The target was an SHSP domain-containing protein from Bacillus coahuilensis, possibly one domain of it: MNVPEDQNHLGRWESVLKGLLLDPFTNYLDEQLFRIDLYDTTDKYIIEVLTENLDIDEIEITKEGKLLAIQLKILGEASVRLRKVPFPFDLKFHQVEAIKYRHWFEISINKEAIKSNVNQFNIRIQGE

The starting design was a 74-residue minibinder: GFASPYSISESLARDYARLFLEIIREYAPGEEIFDYFRSMSEEELTEFVLRFVRFYGLASFLELLVLIIEKKKR

Predicted starting complex, target first:
């Protein structure tokens, strides 16, 4: 196959990314931690955290600069499960809300920034 | 609210293409392996993100961004 693009250049970053991501590691995160889905609306980014097979004691959502840290405390597990989701802005200027549903949590992040810190450092949601 | 885990919108891919470039510039300014992405137009980078997500999944792309940001904290 005659590809017009430089295959060595693409292979170079793929090798770096593969080493960093580890194909089984990425699938492992979804399977061993918890699955997330991300999409947007006109005014918000939305994360769905799938919890159907998890006995959630608590969810803690924390703003860490551009990273949203999502921490699940699972009943019967000594360690928390943690994933982080990056956003194109510093989260301290953006409102974050969370709503618990039966089999997932929905986290919404407002795209509109305010001039000052939103004064919302984290959100805790109790499991049922 | 439901979202499909199988693809992302072009709008979301564009947002994350801009984020990817910002992260490279801020956290990996001297890394030559990212020069390829620095030379891309926003539209080219958006298409790369769409294809990356389709091939490796959204979780892989998000984790790549996190690893670049946190690389300096080791």
């Amino acid at each position: 196959m005659n590809v017009p693009e430089d295959q060595n250049h693409l292979g170079r970053w793929e090798s770096v990314l593969k080493g960093l991501l580890l194909d089984p590691f990425t699938n492992y995160l979804d399977e061993q931690l918890f699955r997330i889905d991300l999409y947007d609306t006109t005014d918000k980014y939305i994360i769905e955290v799938l919890t159907e097979n998890l006995d959630i004691d608590e969810i803690e959502i924390t703003k860490e600069g551009k990273l949203l840290a999502i921490q699940l405390k699972i009943l019967g597990e000594a360690s928390v499960r943690l994933r982080k989701v990056p956003f194109p802005f510093d989260l301290k200027f953006h409102q974050v809300e969370a709503i618990k549903y039966r089999h997932w949590f929905e986290i919404s992040i407002n795209k509109e920034a305010i001039k000052s810190n939103v004064n919302q450092f984290n959100i805790r949601i109790q499991g049922e | 609210g439901f979202a499909s885990p199988y693809s992302i919108s072009e709008s979301l891919a564009r947002d994350y293409a801009r984020l990817f470039l910002e992260i490279i510039r801020e956290y990996a300014p001297g890394e030559e392996i990212f020069d390829y992405f620095r030379s891309m137009s926003e539209e080219e980078l958006t298409e790369f993100v769409l294809r990356f997500v389709r091939f490796y999944g959204l979780a892989s792309f998000l984790e790549l961004l996190v690893l670049i940001i946190e690389k300096k904290k080791r």

The site had two parts. On the target's helical side lay the nonpolar W13, V16, L17 and L20, faced mainly by the binder's second and third helices. The other side comprised target strand residues I36 to D40, Y45 and R83 to P86, with loop residues K66, F87 and P88, faced by the binder's opening loop and its first and fourth helices. Every structure and binding outcome described here was computed rather than measured. Each variant was built from the best design so far, called the parent sequence, and changes always name binder residues.

The first variant was A59F+V66F, both in helix 4. A59 had grazed target D30 and R83, while V66 had packed on target K84 and P86. This binder was predicted to underperform the parent sequence. It had no reliable pose, so new contacts could not be assigned. Two large rings may have crowded the interface, though neither could be blamed alone.

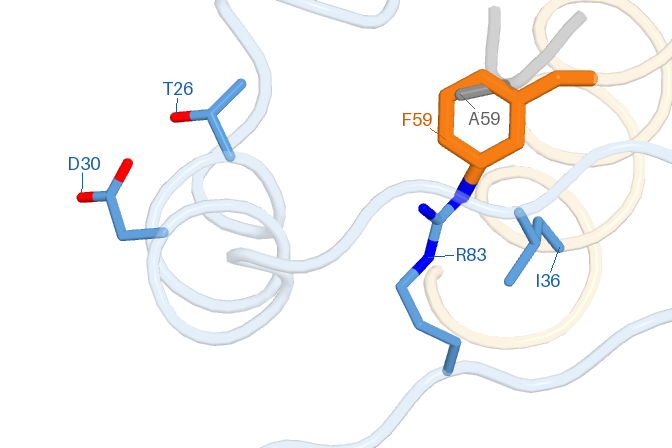
A59F near target T26, D30, I36 and R83, with the old side chain in gray, the new one in orange and target residues in blue. Only one of the repeated predictions is pictured each time, with dashes for its possible hydrogen bonds; the text goes by what most predictions agree on, which may be fewer bonds.

D15N altered a helix 1 aspartate that had hydrogen-bonded to target Y45. Modeling suggested looser binding, and the binder's placement became uncertain. Asparagine is nearly the same size but neutral, so the carboxylate, a stronger hydrogen-bond acceptor, probably mattered.

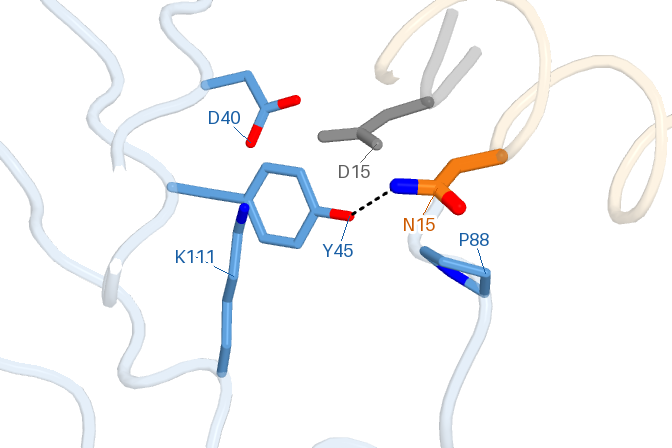
D15N with target D40, Y45, P88 and K111.

Y16G removed a helix 1 side chain that had packed on target L38 and P86 and hydrogen-bonded to the P86 backbone. The result was poorer predicted binding, with no dependable pose. Glycine can supply neither interaction and also tends to destabilize helices.

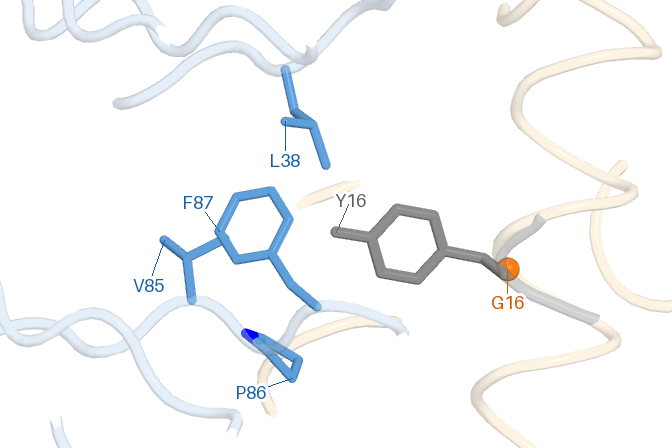
Y16G with target L38, V85, P86 and F87.

D15Q+L19V changed the partner of target Y45 again, along with a helix 1 leucine resting on target P86, F87 and P88. The variant was expected to bind less well than the parent sequence, and its position was unresolved. Glutamine, like asparagine, lacks the charge, while valine is shorter than leucine and less suited to a helix. Either could have contributed.

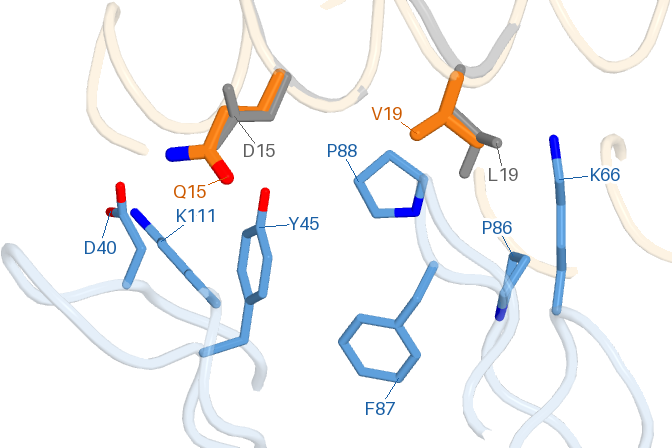
D15Q+L19V with target D40, Y45, K66, P86, F87 and P88.

F2I+Y16L paired a loop residue that had no lasting target contact with the tyrosine bonded to the target's P86 backbone. The calculation pointed to weaker binding and gave no trustworthy pose. Leucine keeps nonpolar bulk but has no hydroxyl, a plausible cost, although F2I was not tested separately.

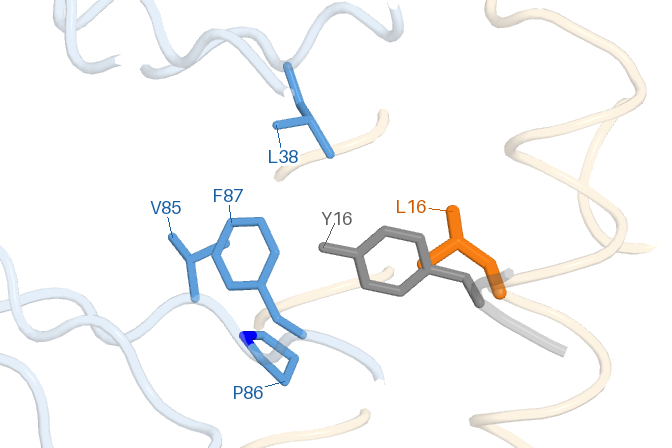
Y16L with target L38, V85, P86 and F87.

L19D+A59G replaced the leucine on target P86 to P88 and the alanine lightly touching target D30 and R83. Predicted binding was poorer, and no clear arrangement emerged. A charge against nonpolar rings and a glycine within a helix were both possible causes.

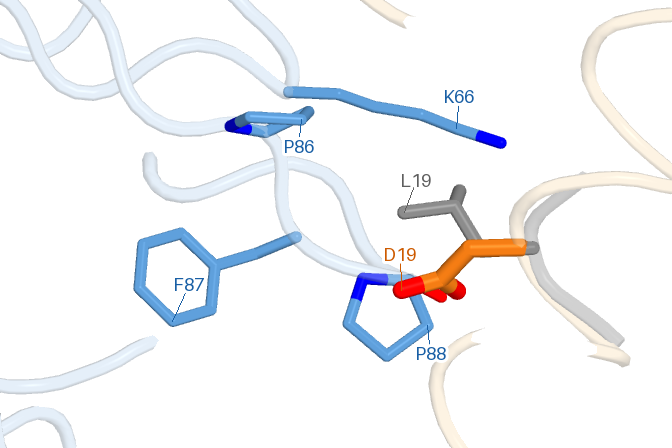
L19D with target K66, P86, F87 and P88.

E22L+F48Y changed a helix 1 glutamate salt-bridged to target K66 and a helix 3 phenylalanine packed on target W13. This binder was predicted to fall far short of the parent sequence and could not be placed with confidence. Leucine cannot form the salt bridge, and tyrosine may have pushed a hydroxyl into a nonpolar contact. The two effects could not be separated.

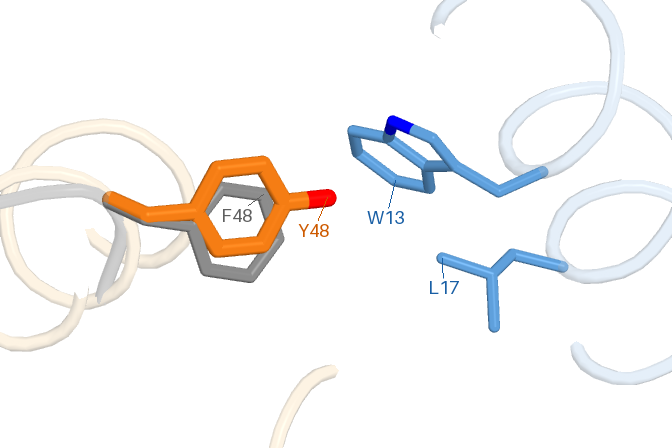
F48Y with target W13 and L17.

L19F+E26K made two changes in helix 1, where L19 had lain on target P86 to P88 and E26 had made no steady contact. The modeled complex suggested much tighter binding, and this became the parent sequence. F19 kept all three partners and also reached target K66, while K26 still had no regular partner. Elsewhere, binder F52 gained target L21 and binder L64 lost target L17. The ring may have covered more surface, or the lysine may have helped through overall charge, since the target is acidic.

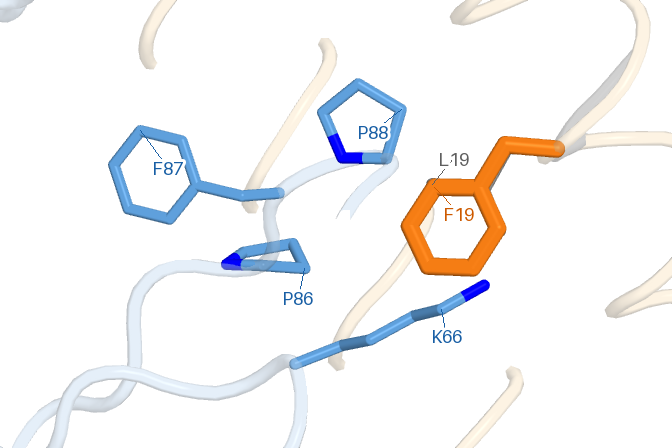
L19F with target K66, P86, F87 and P88.

P5E changed a proline in the opening loop that had no persistent target contact. Predicted binding was far poorer. E5 lay against target D37, binder Y56 picked up target E14, and binder F52 lost target L21. Bringing two acids together was probably unfavorable, and the loop may also have missed proline's rigidity.

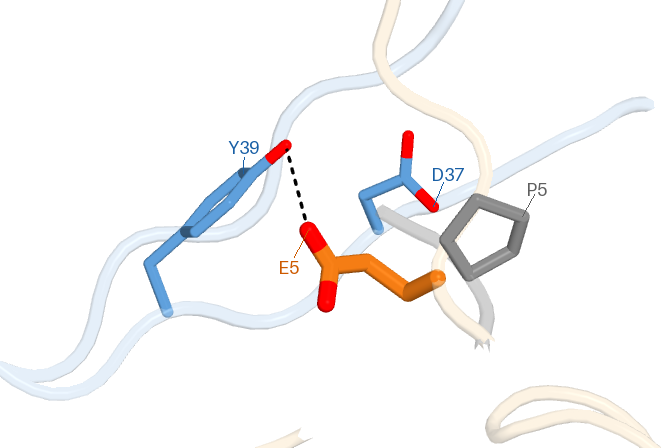
P5E with target D37 and Y39.

Y16W enlarged the tyrosine, which now packed on target F87 and P88 while still bonding to the P86 backbone. The variant was computed to perform far below the parent sequence, without a reliable pose. Tryptophan is bulkier and holds its hydrogen-bond donor in a different place. With glycine and leucine also faring badly, this position appeared to need tyrosine's particular shape and hydroxyl.

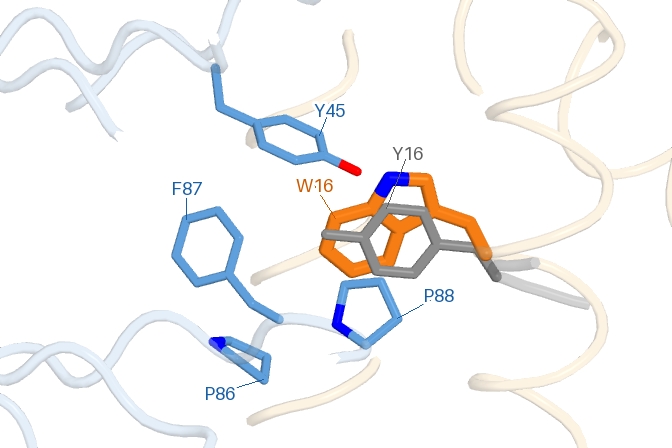
Y16W with target Y45, P86, F87 and P88.

L12E+L58M replaced a helix 1 leucine packed on target D40 and Y45 and a helix 4 leucine packed on target L38. Modeling indicated much looser binding and left the placement in doubt. Glutamate beside target D40 could have caused repulsion, but the more flexible methionine may have shared the responsibility.

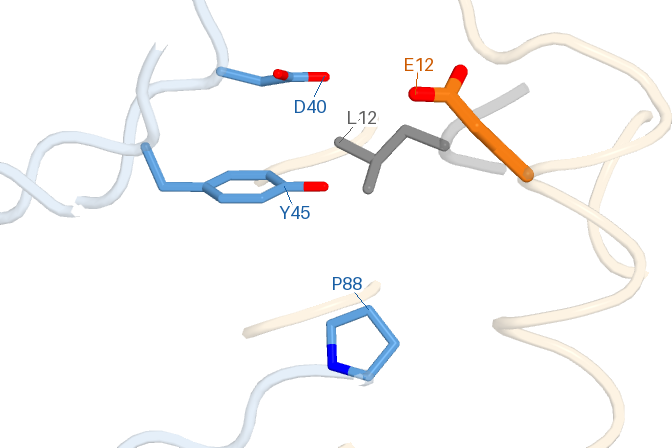
L12E with target D40, Y45 and P88.

S9F+L65M changed a loop serine that was only brushing target D40 and a helix 4 leucine on target P86. The outcome was poorer predicted binding. The pose shifted, with F9 on target L38 and M65 still on P86. Binder I8 gained target Y39, but binder Y36 lost target R12 and binder L62 lost target L38. The new ring may have displaced existing packing, though its effect was not isolated.

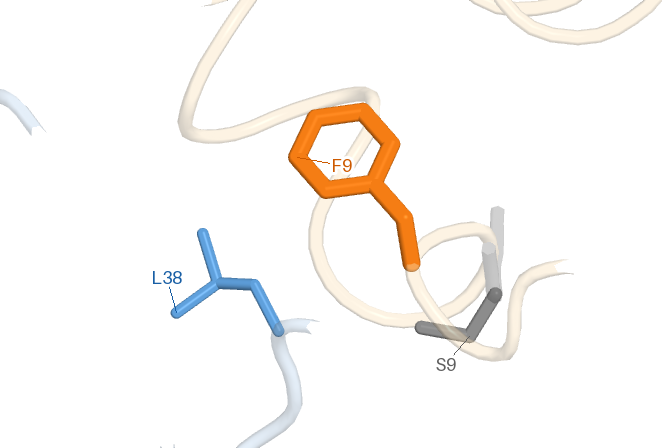
S9F with target L38.

E63S shortened a helix 4 glutamate that had packed against target R83 and formed a salt bridge with it. This binder was predicted to outperform the parent sequence and replaced it. S63 hydrogen-bonded to R83, the pose shifted, and binder F52 lost target L21. Serine may have allowed a better fit while removing a negative charge near target D30. A salt bridge, it seemed, was not always the best use of a position.

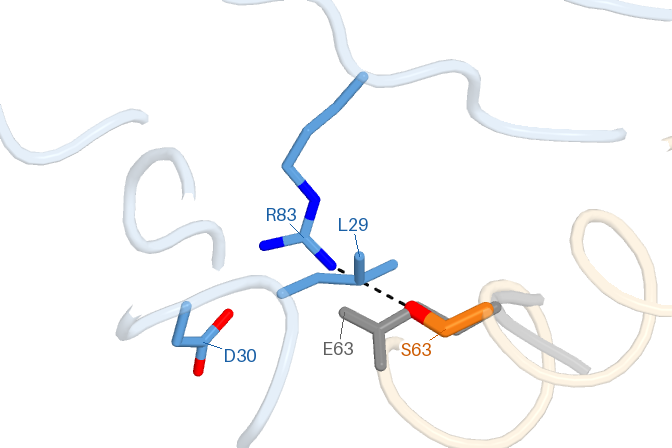
E63S with target L29, D30 and R83.

F19L+L62P restored the original leucine where F19 had touched target K66 and P86 to P88, and changed a helix 4 leucine packed on target L38 and P86. The model suggested tighter binding, and both changes were carried forward. L19 touched only P88, and P62 lay on target V85 and P86. Binder S9 gained a hydrogen bond to target D40, binder L12 reached P88 and binder L58 reached target Y39, while binder I8 lost D40.

Proline often disrupts helices, but here its compact ring may have let the binder settle against the strands. Neither change could be credited alone. The reversal did show that phenylalanine at 19 was dispensable in this setting, leaving open how much of the earlier gain had come from E26K.

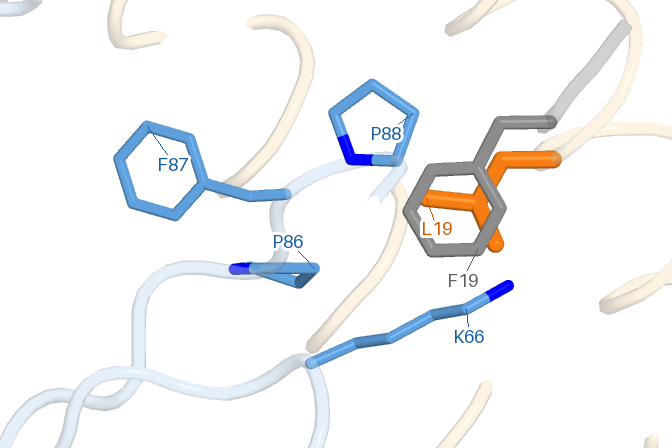
F19L with target K66, P86, F87 and P88.

S60A changed a helix 4 serine with no steady target partner. Predicted binding was about the same, and the parent sequence was retained. Alanine made no regular contact either, so the hydroxyl apparently contributed little.

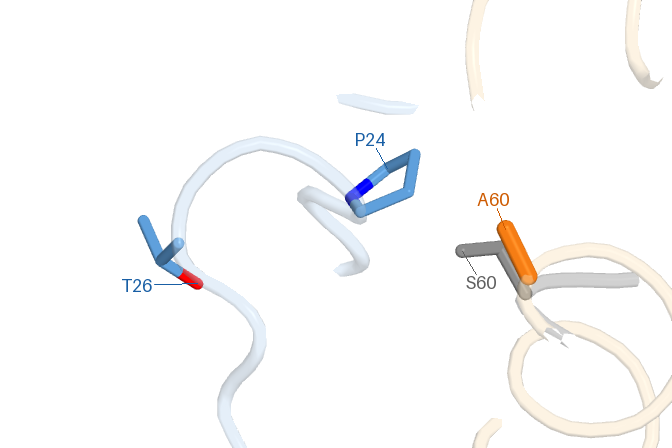
S60A with target P24 and T26.

S4W+L58H altered a loop serine that skimmed target Y39 and the leucine now spanning target L38, Y39 and D40. The variant was expected to bind far less well than the parent sequence, and no credible pose was found. Polar histidine may have spoiled the leucine's packing, or tryptophan may have crowded the loop. Both variants that replaced L58 fared very badly, but each carried a second change.

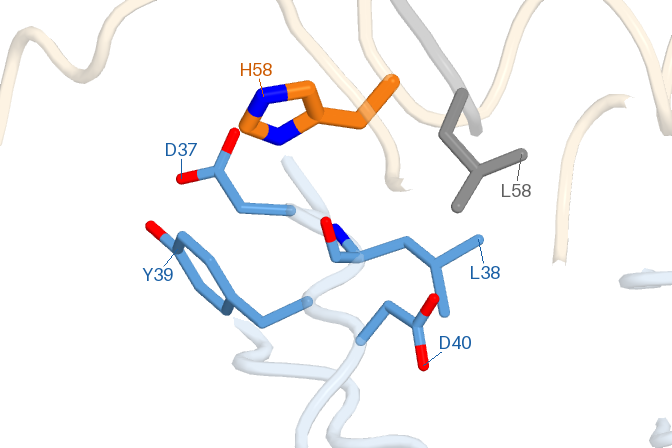
L58H with target D37, L38, Y39 and D40.

L67F enlarged a helix 4 leucine in marginal contact with target D23 and P24. The modeled complex suggested essentially unchanged binding, and the change was not kept. F67 packed on target L20 and F25, and the contacts did not explain why this brought no gain.

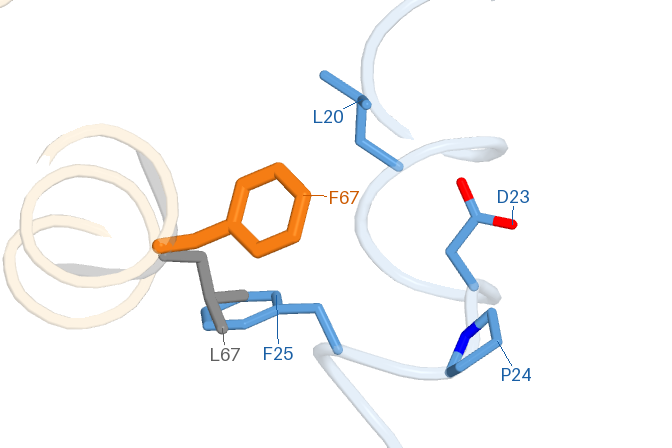
L67F with target L20, D23, P24 and F25.

I33L+S60A combined a change to a helix 2 isoleucine, packed on target V16, G19 and L20, with another at the noncontacting serine. Predicted binding was little affected, so the parent sequence stood. L33 kept V16 and L20 but lost G19, and A60 again had no steady partner. Since S60A alone had been neutral, either aliphatic side chain seemed adequate at 33.

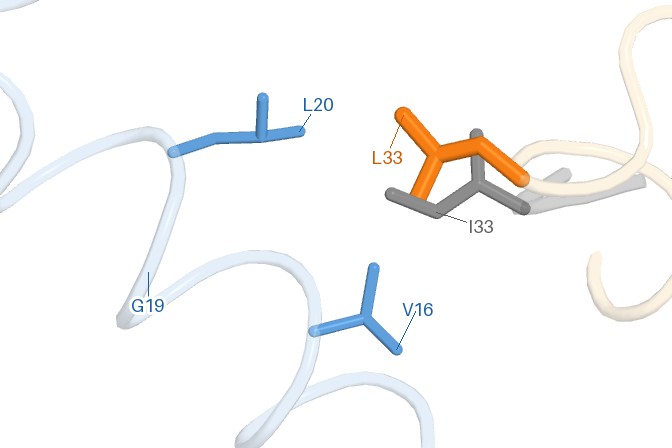
I33L with target V16, G19 and L20.

The best design overall was the F19L+L62P variant, which differed from the start by E26K+L62P+E63S. It had a confidently modeled interface and far better predicted binding than the starting design.

Its sequence was: GFASPYSISESLARDYARLFLEIIRKYAPGEEIFDYFRSMSEEELTEFVLRFVRFYGLASFPSLLVLIIEKKKR

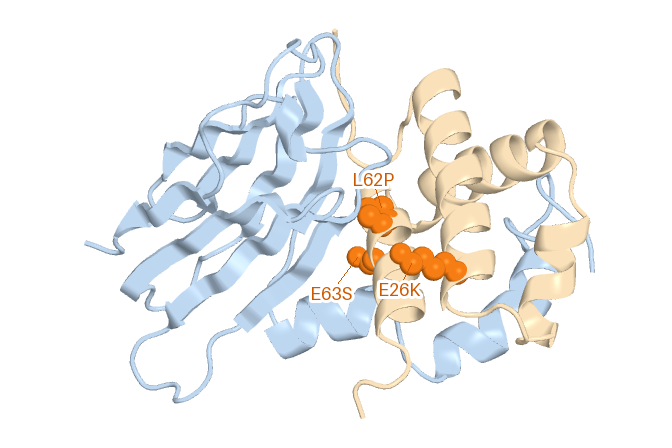
The whole final complex, with the target in pale blue, the binder in pale orange and side chains that differ from the start as orange spheres.

For this target, the predictions favored a binder that covered both parts of the site. Near target P86 to P88, the clearest preferences were tyrosine at binder position 16, bonded to the P86 backbone, and aspartate at 15, with nonpolar leucine or phenylalanine at 19. Along the strands, the best design used L12 and L58 around target L38 to D40, a compact P62 and V66 against target K84 to P86, and small polar serines at 9 and 63 to bond with target D40 and R83. Binder E22 paired with target K66, and K26 was retained without a direct contact. On the helical side, binder I33, F34, Y36, F37, F48 and F52 covered target W13, V16, L17 and L20 with aliphatic and aromatic side chains. Positions 33, 60 and 67 tolerated the modest changes tried.

The predictions argued against replacing Y16, neutralizing D15 or placing an acid at position 5, beside target D37. On the weaker evidence of paired changes, they also disfavored acids at 12 and 19, polar groups at 48 and 58, loss of the E22 salt bridge, and bulky rings at 4, 9, 59 and 66.